Sixteen candidates for a nanobody against a DUF433 domain

The nanobody in this post covers a patch of its target built from two neighboring parts. One is the exposed face of a long helix, where oily and aromatic side chains alternate with polar and charged ones. The other is a loop and the helices beside it, which offer an aromatic ring, several positive charges and a stretch of exposed backbone. The target is a DUF433 domain-containing protein from the archaeal candidate division MSBL1, and the sequence shown may be one domain of a longer protein. The structures here are computed, and so is every change in binding: these are predictions, not measurements.

Target sequence: MSETVKEAKIVKDEKMGGAARLEGTRVRVMDIVKKYEILGYSAEEISQAFGVSVKDVFDALSYYQDHREEVRSEIREQRDFVEKYRSSAET

Starting nanobody: QVQLQESGGGLVQAGGSLRLSCAASGNTGSLDAMGWYRQAPGKEREFVAGIVGFDTIYADSVKGRFTISRDNAKNTVYLQMNSLKPEDTAVYYCAAARRREDESYWGQGTQVTVSS

A model of the two together, with the target as the first chain:
């Protein structure tokens, strides 16, 4: 039996640029936090929007509470990247 | 490292619709952004629409007429173009980028021609 215990569904690896995500999905913690905290969606609405369980949503929000600046930094980085991508027609 | 293949361009009358596809292959892990740019003859290439993560972004000139979507299983992005106008005539390029790279990946382009 492996004695390595991962956090349940939250992983950080090279997928999704190293952002924390639900294991086995492309859904990042930051994606859930944006809908919950900024857009005001309920956990059930987020579950339906992303095709993940309500438990997965709460696991991501729990991770966020322990890693607030990490996740907020990821949200800011994506906003900056969106602007760079939108403006980078010639590169 | 990453190859982008566009399809779905063609000739259509004003008011008509077209659906563009762009399939990504190669080292496609961590492609954070995929989307579309266009270039009309004699003009600079301009942004049309993109997906970054789960966020969609549109140029003001196409909002409400174009819809971008992505099939993650196929690494393919689609551009549904409705209510086409002659000013939409251009070569449409698929583009992709990773968050932590300065370089973008580009397709060869597909011609869209909208006749009045």
């Amino acid at each position: 039996m492996s004695e390595t215990v991962k956090e349940a569904k939250i992983v950080k690896d090279e997928k999704m640029g190293g952002a924390a995500r639900l294991e086995g999905t492309r859904v990042r913690v930051m994606d859930i936090v944006k809908k919950y905290e900024i857009l005001g969606y309920s956990a059930e609405e987020i579950s339906q929007a992303f095709g993940v369980s309500v438990k997965d949503v709460f696991d991501a929000l729990s991770y966020y509470q322990d890693h607030r600046e990490e996740v907020r930094s990821e949200i800011r980085e994506q906003r900056d990247f969106v602007e760079k991508y939108r403006s980078s027609a010639e590169t | 490292q990453v190859q982008l293949q566009e399809s779905g361009g063609g000739l259509v009358q004003a008011g008509g619709s077209l659906r563009l596809s762009c399939a990504a292959s190669g080292n496609t892990g961590s492609l954070d952004a995929m989307g579309w740019y266009r270039q009309a003859p004699g003009k600079e290439r301009e942004f049309v629409a993109g997906i970054v993560g789960f966020d969609t972004i549109y140029a003001d000139s196409v909002k409400g007429r174009f819809t971008i979507s992505r099939d993650n299983a196929k690494n393919t992005v689609y551009l549904q173009m409705n209510s086409l106008k002659p000013e939409d005539t251009a070569v449409y390029y698929c583009a992709a980028a990773r968050r932590r790279e300065d370089e973008s990946y580009w397709g060869q382009g597909t011609q869209v021609t909208v006749s009045s």

Numbering simply runs along each chain as shown, so it won't match standard antibody schemes. The binder's three variable loops are called CDR1, CDR2 and CDR3. In the starting model, CDR1 and CDR3 lie along the target's helix at Phe81 and Tyr85. CDR2 spans both parts of the patch: its Val52 sits on the helix, its Phe54 reaches Phe50 and the Arg26 loop, and its Asp55 pairs with Lys34. Each candidate below is compared with the template, meaning the best design so far.

Summary for aspartate 32 to phenylalanine, phenylalanine 54 to leucine and serine 104 to aspartate: a large predicted setback. In the template, the binder's Asp32 packs on the target's Phe81, Phe54 nestles among the target's Arg26, Val27, Asp31 and Phe50, and Ser104 only grazes Thr91. The candidate's model gives no placement to trust, so there are no new contacts to read. Losing the aromatic ring at 54 may matter beside the target's Phe50, but the edits came together and none can be blamed alone. The template is unchanged.

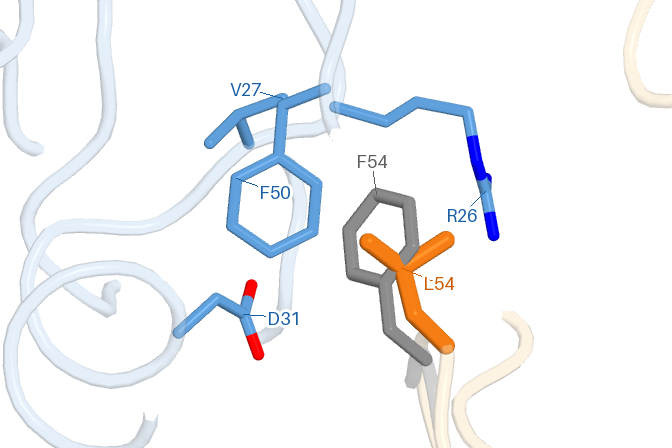
Phenylalanine 54 to leucine, with the old side chain in gray, the new one in orange and the target's Arg26, Val27, Asp31 and Phe50 in blue, the variant laid onto the earlier design's pose. Dashes in these pictures mark polar contacts in a single prediction; the description keeps to bonds found in a majority of the models.

Binding was evaluated for alanine 97 to tryptophan with arginine 98 to glycine, which is predicted to hurt binding. Both residues are in CDR3. Ala97 is a small side chain resting on the target's Phe81 and Tyr85, while Arg98 makes only slight contact with Phe81. With the edits in place, the model can't settle the complex reliably. Tryptophan is far bulkier than alanine and may not fit where the two chains already meet closely, though the pair doesn't show which edit costs more. The starting design remains the template.

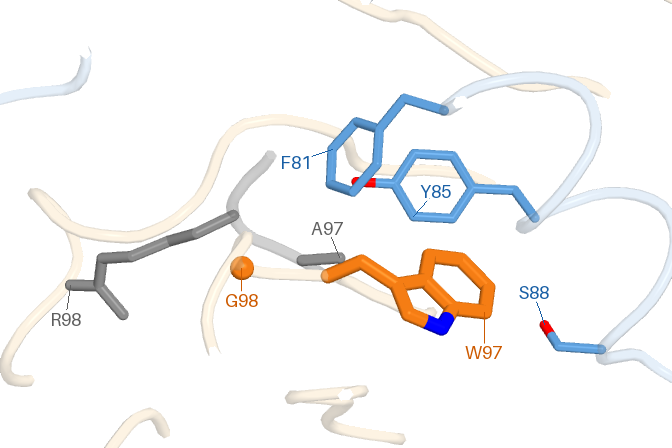
Alanine 97 to tryptophan and arginine 98 to glycine, near the target's Phe81, Tyr85 and Ser88.

Benchmarked against the template, the variant with aspartate 32 to glycine, alanine 33 to proline and glycine 53 to leucine is predicted to rank far lower for binding. Asp32 and Ala33 sit side by side in CDR1, both against the target's Phe81, and Ala33 also meets Tyr85. Gly53, in CDR2, lightly touches Arg28 and Gln78. The modelled complex is too uncertain to show what replaces these contacts. Glycine at 32 removes a whole side chain and leucine at 53 adds one, so either could disturb the fit, but the trio can't be separated. The template stands.

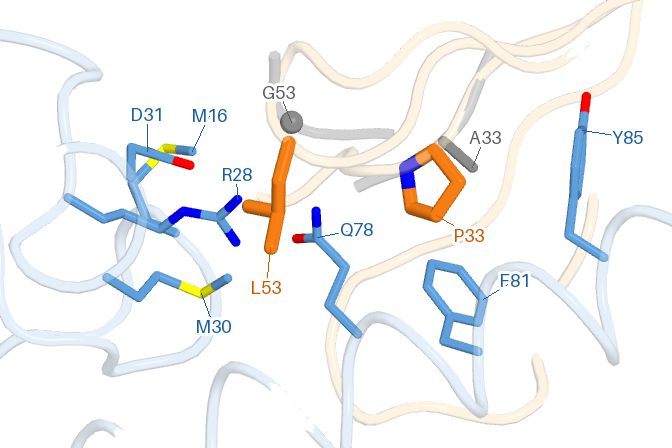
Alanine 33 to proline and glycine 53 to leucine, laid onto the earlier design's pose, with the target's Met16, Arg28, Met30, Asp31, Gln78, Phe81 and Tyr85.

Summary for valine 52 to histidine: a predicted setback. Val52 is in CDR2, where its backbone hydrogen-bonds to the target's Gln78 and its side chain packs on Gln78, Phe81 and Val82. No dependable pose comes back for the histidine version. As this is a single edit, the loss belongs to it: a polar ring is probably a poorer match than a compact oily side chain next to Phe81 and Val82. Valine stays in the template.

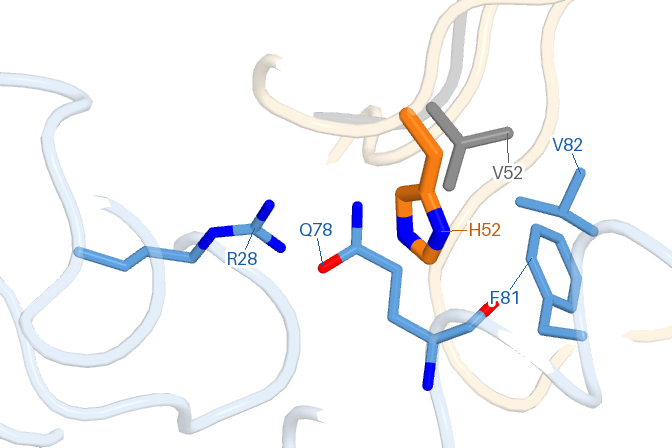
Valine 52 to histidine, near the target's Arg28, Gln78, Phe81 and Val82.

Binding was evaluated for alanine 33 to proline on its own, which is predicted to help binding by a large margin. The new side chain packs on the same target residues as the old one, Phe81 and Tyr85, but the whole pose shifts. Binder residues Asp32, Gly35 and Tyr37 give up contacts with the helix, while Leu31 gains a backbone hydrogen bond to Arg26, Phe47 reaches Ala89 and Val52 reaches Tyr85. Proline is the most rigid residue, so it may hold CDR1 in a shape that suits this new arrangement. The same edit was part of the failed trio above, which points to its companions, or to the combination, as the trouble there. Proline 33 joins the template.

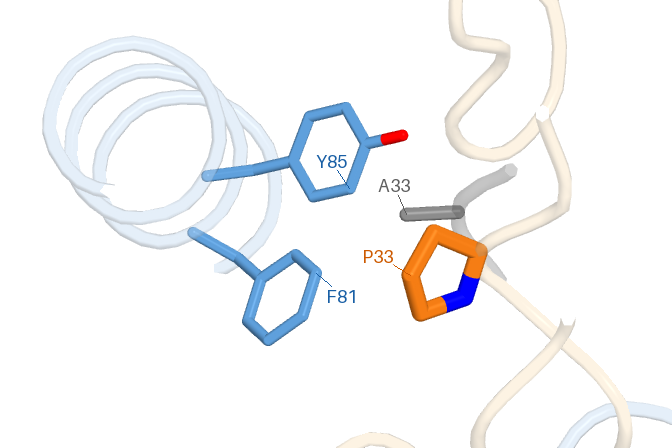
Alanine 33 to proline, beside the target's Phe81 and Tyr85.

Benchmarked against this new template, the variant with aspartate 55 to leucine and isoleucine 57 to leucine is predicted to rank far lower for binding. Asp55 forms a salt bridge with the target's Lys34, hydrogen-bonds to Gln78 and packs on Val82. Ile57 packs on Val82, Tyr85 and Arg86. The candidate's pose is unreliable, but leucine has no charge to offer Lys34, so the lost salt bridge is a likely part of the cost. The change at 57 may add to it. Neither edit is kept.

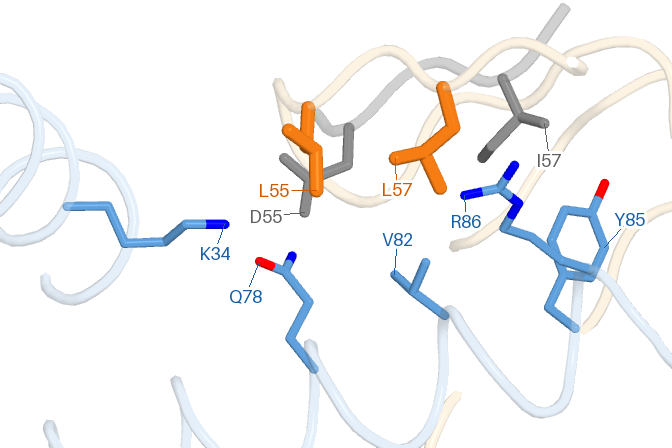
Isoleucine 57 to leucine and aspartate 55 to leucine, near the target's Lys34, Gln78, Val82, Tyr85 and Arg86.

Summary for valine 52 to proline: a large predicted setback. In the shifted pose, Val52 keeps its backbone hydrogen bond to Gln78 and packs on the target's Phe81, Val82 and Tyr85. The proline version has no trustworthy pose. Proline is oily enough for this spot, so the likelier problem is its stiff backbone, at a position whose own backbone bonds to the target. Rigidity that appears to help at 33 doesn't carry over to 52, and valine remains.

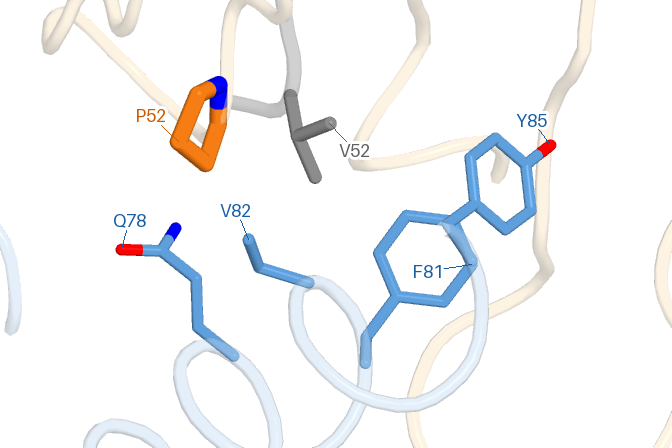
Valine 52 to proline, near the target's Gln78, Phe81, Val82 and Tyr85.

Binding was evaluated for leucine 31 to valine with isoleucine 57 to valine, which is predicted to help binding. Residue 31 keeps its backbone hydrogen bond to the target's Arg26. Val57 still packs on Tyr85 and Arg86 but lets go of Val82. Elsewhere, Gly29 gains a backbone-to-backbone hydrogen bond with Met16, and the side chain of Asn72 bonds to the backbone of Gly51. Both new side chains are slightly smaller, which may let the loops sit closer, but the contacts don't show which edit matters more. Both valines enter the template.

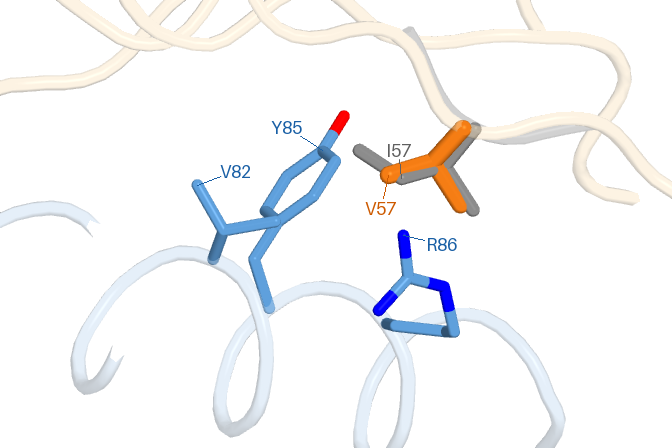
Isoleucine 57 to valine, near the target's Val82, Tyr85 and Arg86.

Benchmarked against the updated template, the variant with proline 33 back to alanine and glycine 50 to serine is predicted to rank far lower for binding. Ala33 still packs on the target's Phe81 and Tyr85, and Ser50 now packs on Tyr85 too. Yet the pose shifts, and the bonds from Gly35 and Tyr37 to Tyr85 seen in the starting design return. In exchange, Gly29 loses Met16, Val31 loses Arg26 and Phe47 loses Tyr85. This fits the idea that proline 33 supports the better arrangement, although serine 50 may share the blame. Proline and glycine stay.

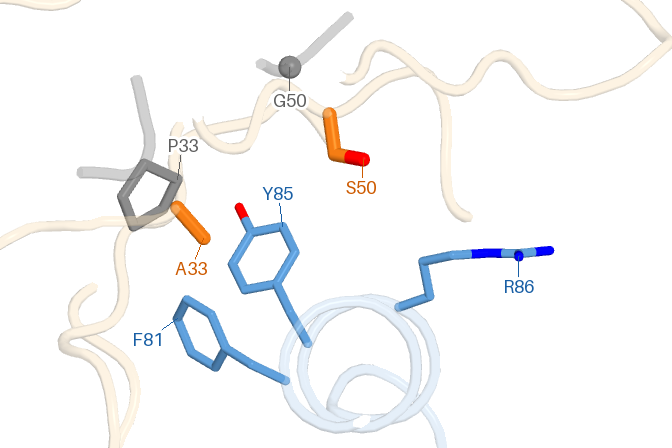
Proline 33 to alanine and glycine 50 to serine, near the target's Phe81, Tyr85 and Arg86.

Summary for phenylalanine 54 to tyrosine: a predicted setback. The ring still packs on the target's Val27, Asp31 and Phe50, but no longer on Arg26. Nearby, Asn72 swaps its hydrogen bond to the backbone of Gly51 for packing on Phe50. Tyrosine adds a polar hydroxyl to the ring, and no new hydrogen bond appears to repay it, which may explain the drop. Phenylalanine is retained.

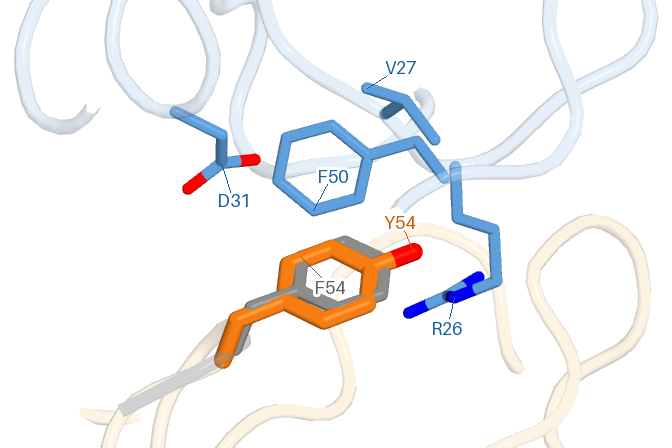
Phenylalanine 54 to tyrosine, near the target's Arg26, Val27, Asp31 and Phe50.

Binding was evaluated for serine 104 to glutamine, which is predicted to hurt binding badly. Ser104, in CDR3, has no lasting contact with the target, and the longer glutamine only brushes Tyr85. The one other recorded change is that Asn72 loses its bond to the backbone of Gly51. These contacts don't account for so large a drop. Serine stays for now.

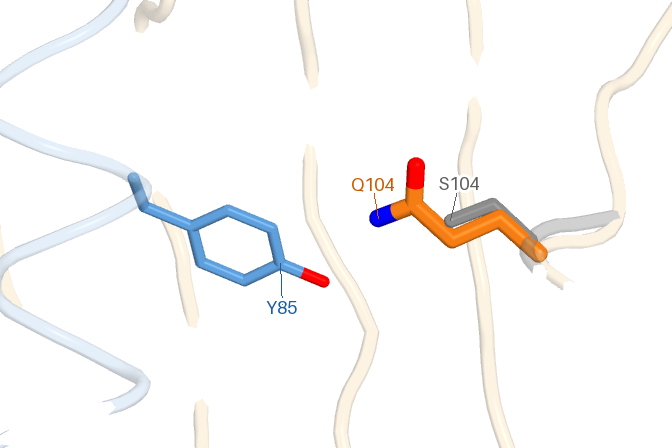
Serine 104 to glutamine, with the old binder laid onto the new pose, near the target's Tyr85.

Benchmarked against the template, the variant with threonine 56 to glutamate and valine 57 to tyrosine is predicted to rank far lower for binding. Thr56 has only slight contact with the target's Arg86, while Val57 packs on Tyr85 and Arg86. The edited complex can't be placed with confidence. Tyrosine is much larger than valine and may crowd this tight spot, but glutamate arrived with it, so the cause stays open. The template keeps threonine and valine.

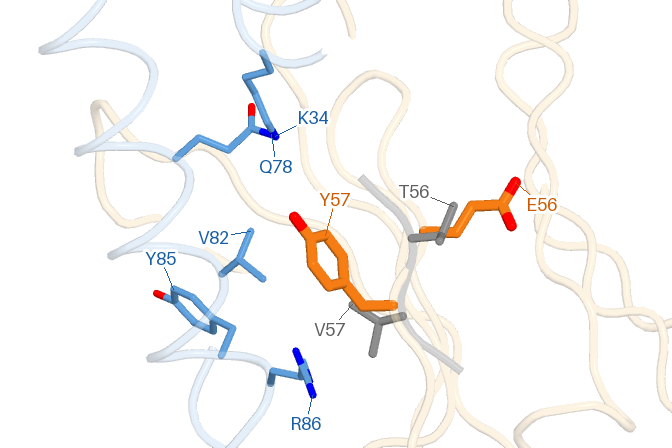
Valine 57 to tyrosine and threonine 56 to glutamate, near the target's Lys34, Gln78, Val82, Tyr85 and Arg86.

Summary for proline 33 to leucine with valine 57 to glutamate: a large predicted setback. On paper, both gain contacts. Leu33 packs on the target's Phe81, Val82 and Tyr85, and Glu57 forms a salt bridge with Arg86 while packing on Val82. But the pose shifts again: Asp32 and Tyr37 recover contacts from the starting arrangement, while the bonds from Gly29 to Met16 and from Val31 to Arg26 disappear. A new salt bridge evidently doesn't make up for the rest. Without proline 33 the favored pose may be harder to hold, though the two edits can't be untangled. Neither is adopted.

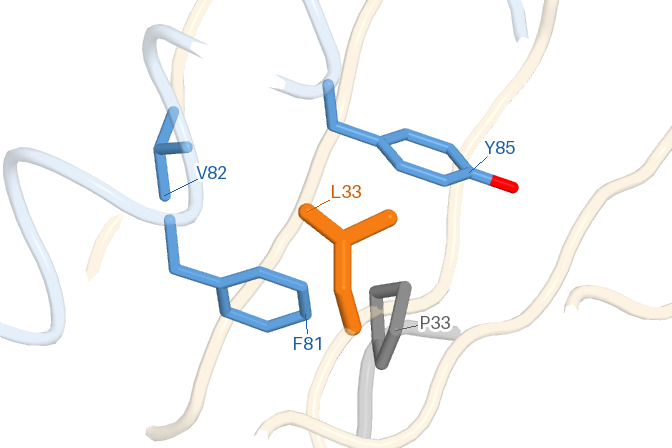
Proline 33 to leucine, near the target's Phe81, Val82 and Tyr85.

Binding was evaluated for isoleucine 51 to leucine, phenylalanine 54 to tryptophan and serine 104 to glutamine, which together are predicted to help binding. Trp54 gives up packing on the target's Arg26 but hydrogen-bonds to that residue's backbone, and it still packs on Val27, Asp31 and Phe50. Tryptophan is a large aromatic that can also hydrogen-bond, so it may be the main contributor. Leu51 barely meets Tyr85, as isoleucine did, and Gln104 has no steady contact. That glutamine fell sharply when tried alone, so its effect seems to depend on its surroundings. All three edits enter the template.

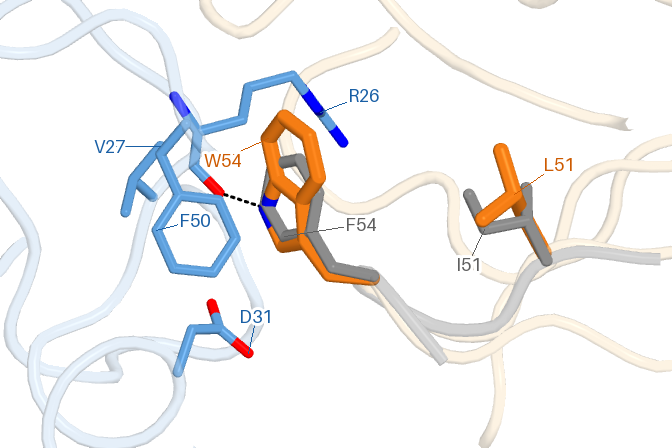
Phenylalanine 54 to tryptophan and isoleucine 51 to leucine, near the target's Arg26, Val27, Asp31 and Phe50.

Benchmarked against the latest template, the valine 57 to alanine variant is predicted to rank far lower for binding. Val57 packs on the target's Tyr85 and Arg86, and the alanine version yields no pose worth reading. Alanine is oily too, but smaller, so the likely loss is the bulk that fills the space beside those two residues. Valine holds its place.

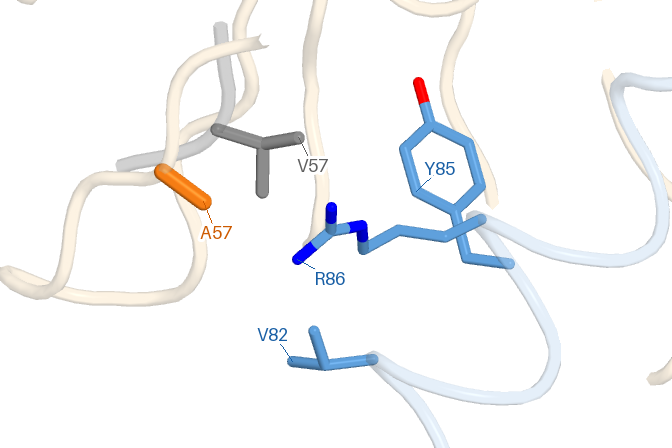
Valine 57 to alanine, near the target's Val82, Tyr85 and Arg86.

Summary for glycine 29 to tryptophan, serine 30 to methionine and valine 52 to methionine: a large predicted setback. Gly29 bonds backbone to backbone with the target's Met16, Ser30 lightly touches Glu14 and Met16, and Val52 holds its usual place on the helix. The model loses its grip on the complex when all three change. Large side chains at 29 and 30 may crowd a loop that works through its backbone, and methionine is longer and floppier than valine, but the blame can't be divided. None of the three is kept.

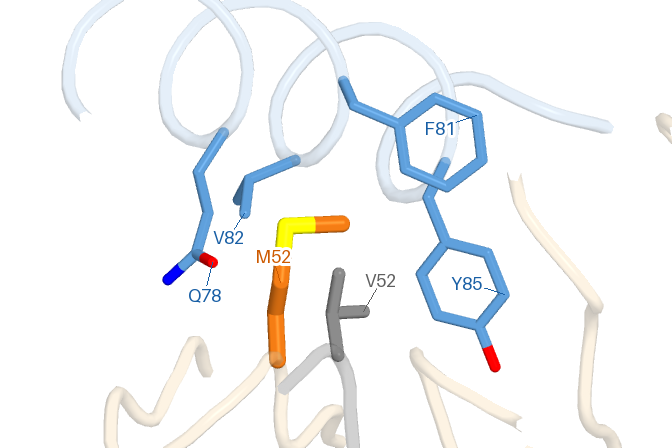
Valine 52 to methionine, near the target's Gln78, Phe81, Val82 and Tyr85.

The best design overall is therefore the template that gained leucine 51, tryptophan 54 and glutamine 104, on top of proline 33 and valines 31 and 57. It is predicted to bind far better than the starting nanobody, and its modelled interface is a confident one.

Final nanobody: QVQLQESGGGLVQAGGSLRLSCAASGNTGSVDPMGWYRQAPGKEREFVAGLVGWDTVYADSVKGRFTISRDNAKNTVYLQMNSLKPEDTAVYYCAAARRREDEQYWGQGTQVTVSS

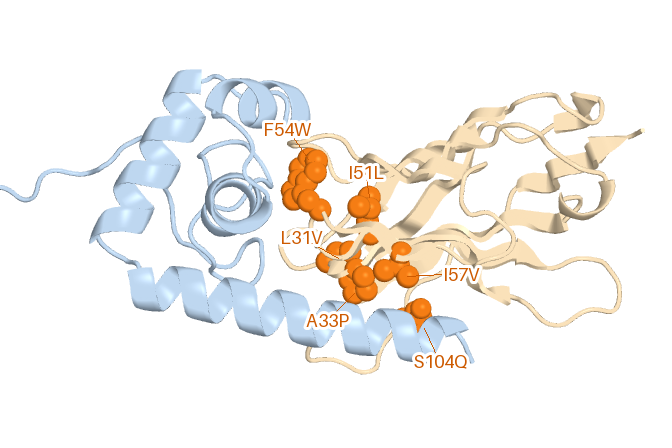
The whole final complex, with the target in pale blue, the binder in pale orange and the side chains that differ from the start as orange spheres.

What does this target want from a binder? On the helix, around Phe81, Val82 and Tyr85, the predictions favor compact, oily side chains. Valine is the best residue seen at binder position 52: histidine and proline each failed alone, and methionine failed in company. Valine is also favored at 57, where alanine alone was too little, and leucine, tyrosine and glutamate all fell alongside other edits. At 33, proline gave a large predicted gain by itself, and both variants that replaced it lost ground, though each carried a second edit.

Around Phe50 and the Arg26 loop, position 54 calls for a large aromatic. Tryptophan, which also bonds to the backbone of Arg26, looks best, with the caution that it arrived with two other edits; tyrosine was worse than phenylalanine. Next to it, an aspartate at 55 answers the positive charge of Lys34, and its one replacement, made together with a change at 57, fell far behind. CDR1 contributes mostly through its backbone at 29 and 31, so a small residue at 29 seems wise, though that was tested only in combination. Position 104 remains unsettled.

The things to avoid are polar or stiff residues at 52, lost bulk at 57, and the assumption that an extra contact or salt bridge means better predicted binding. Here, keeping the favored pose seems to count for more.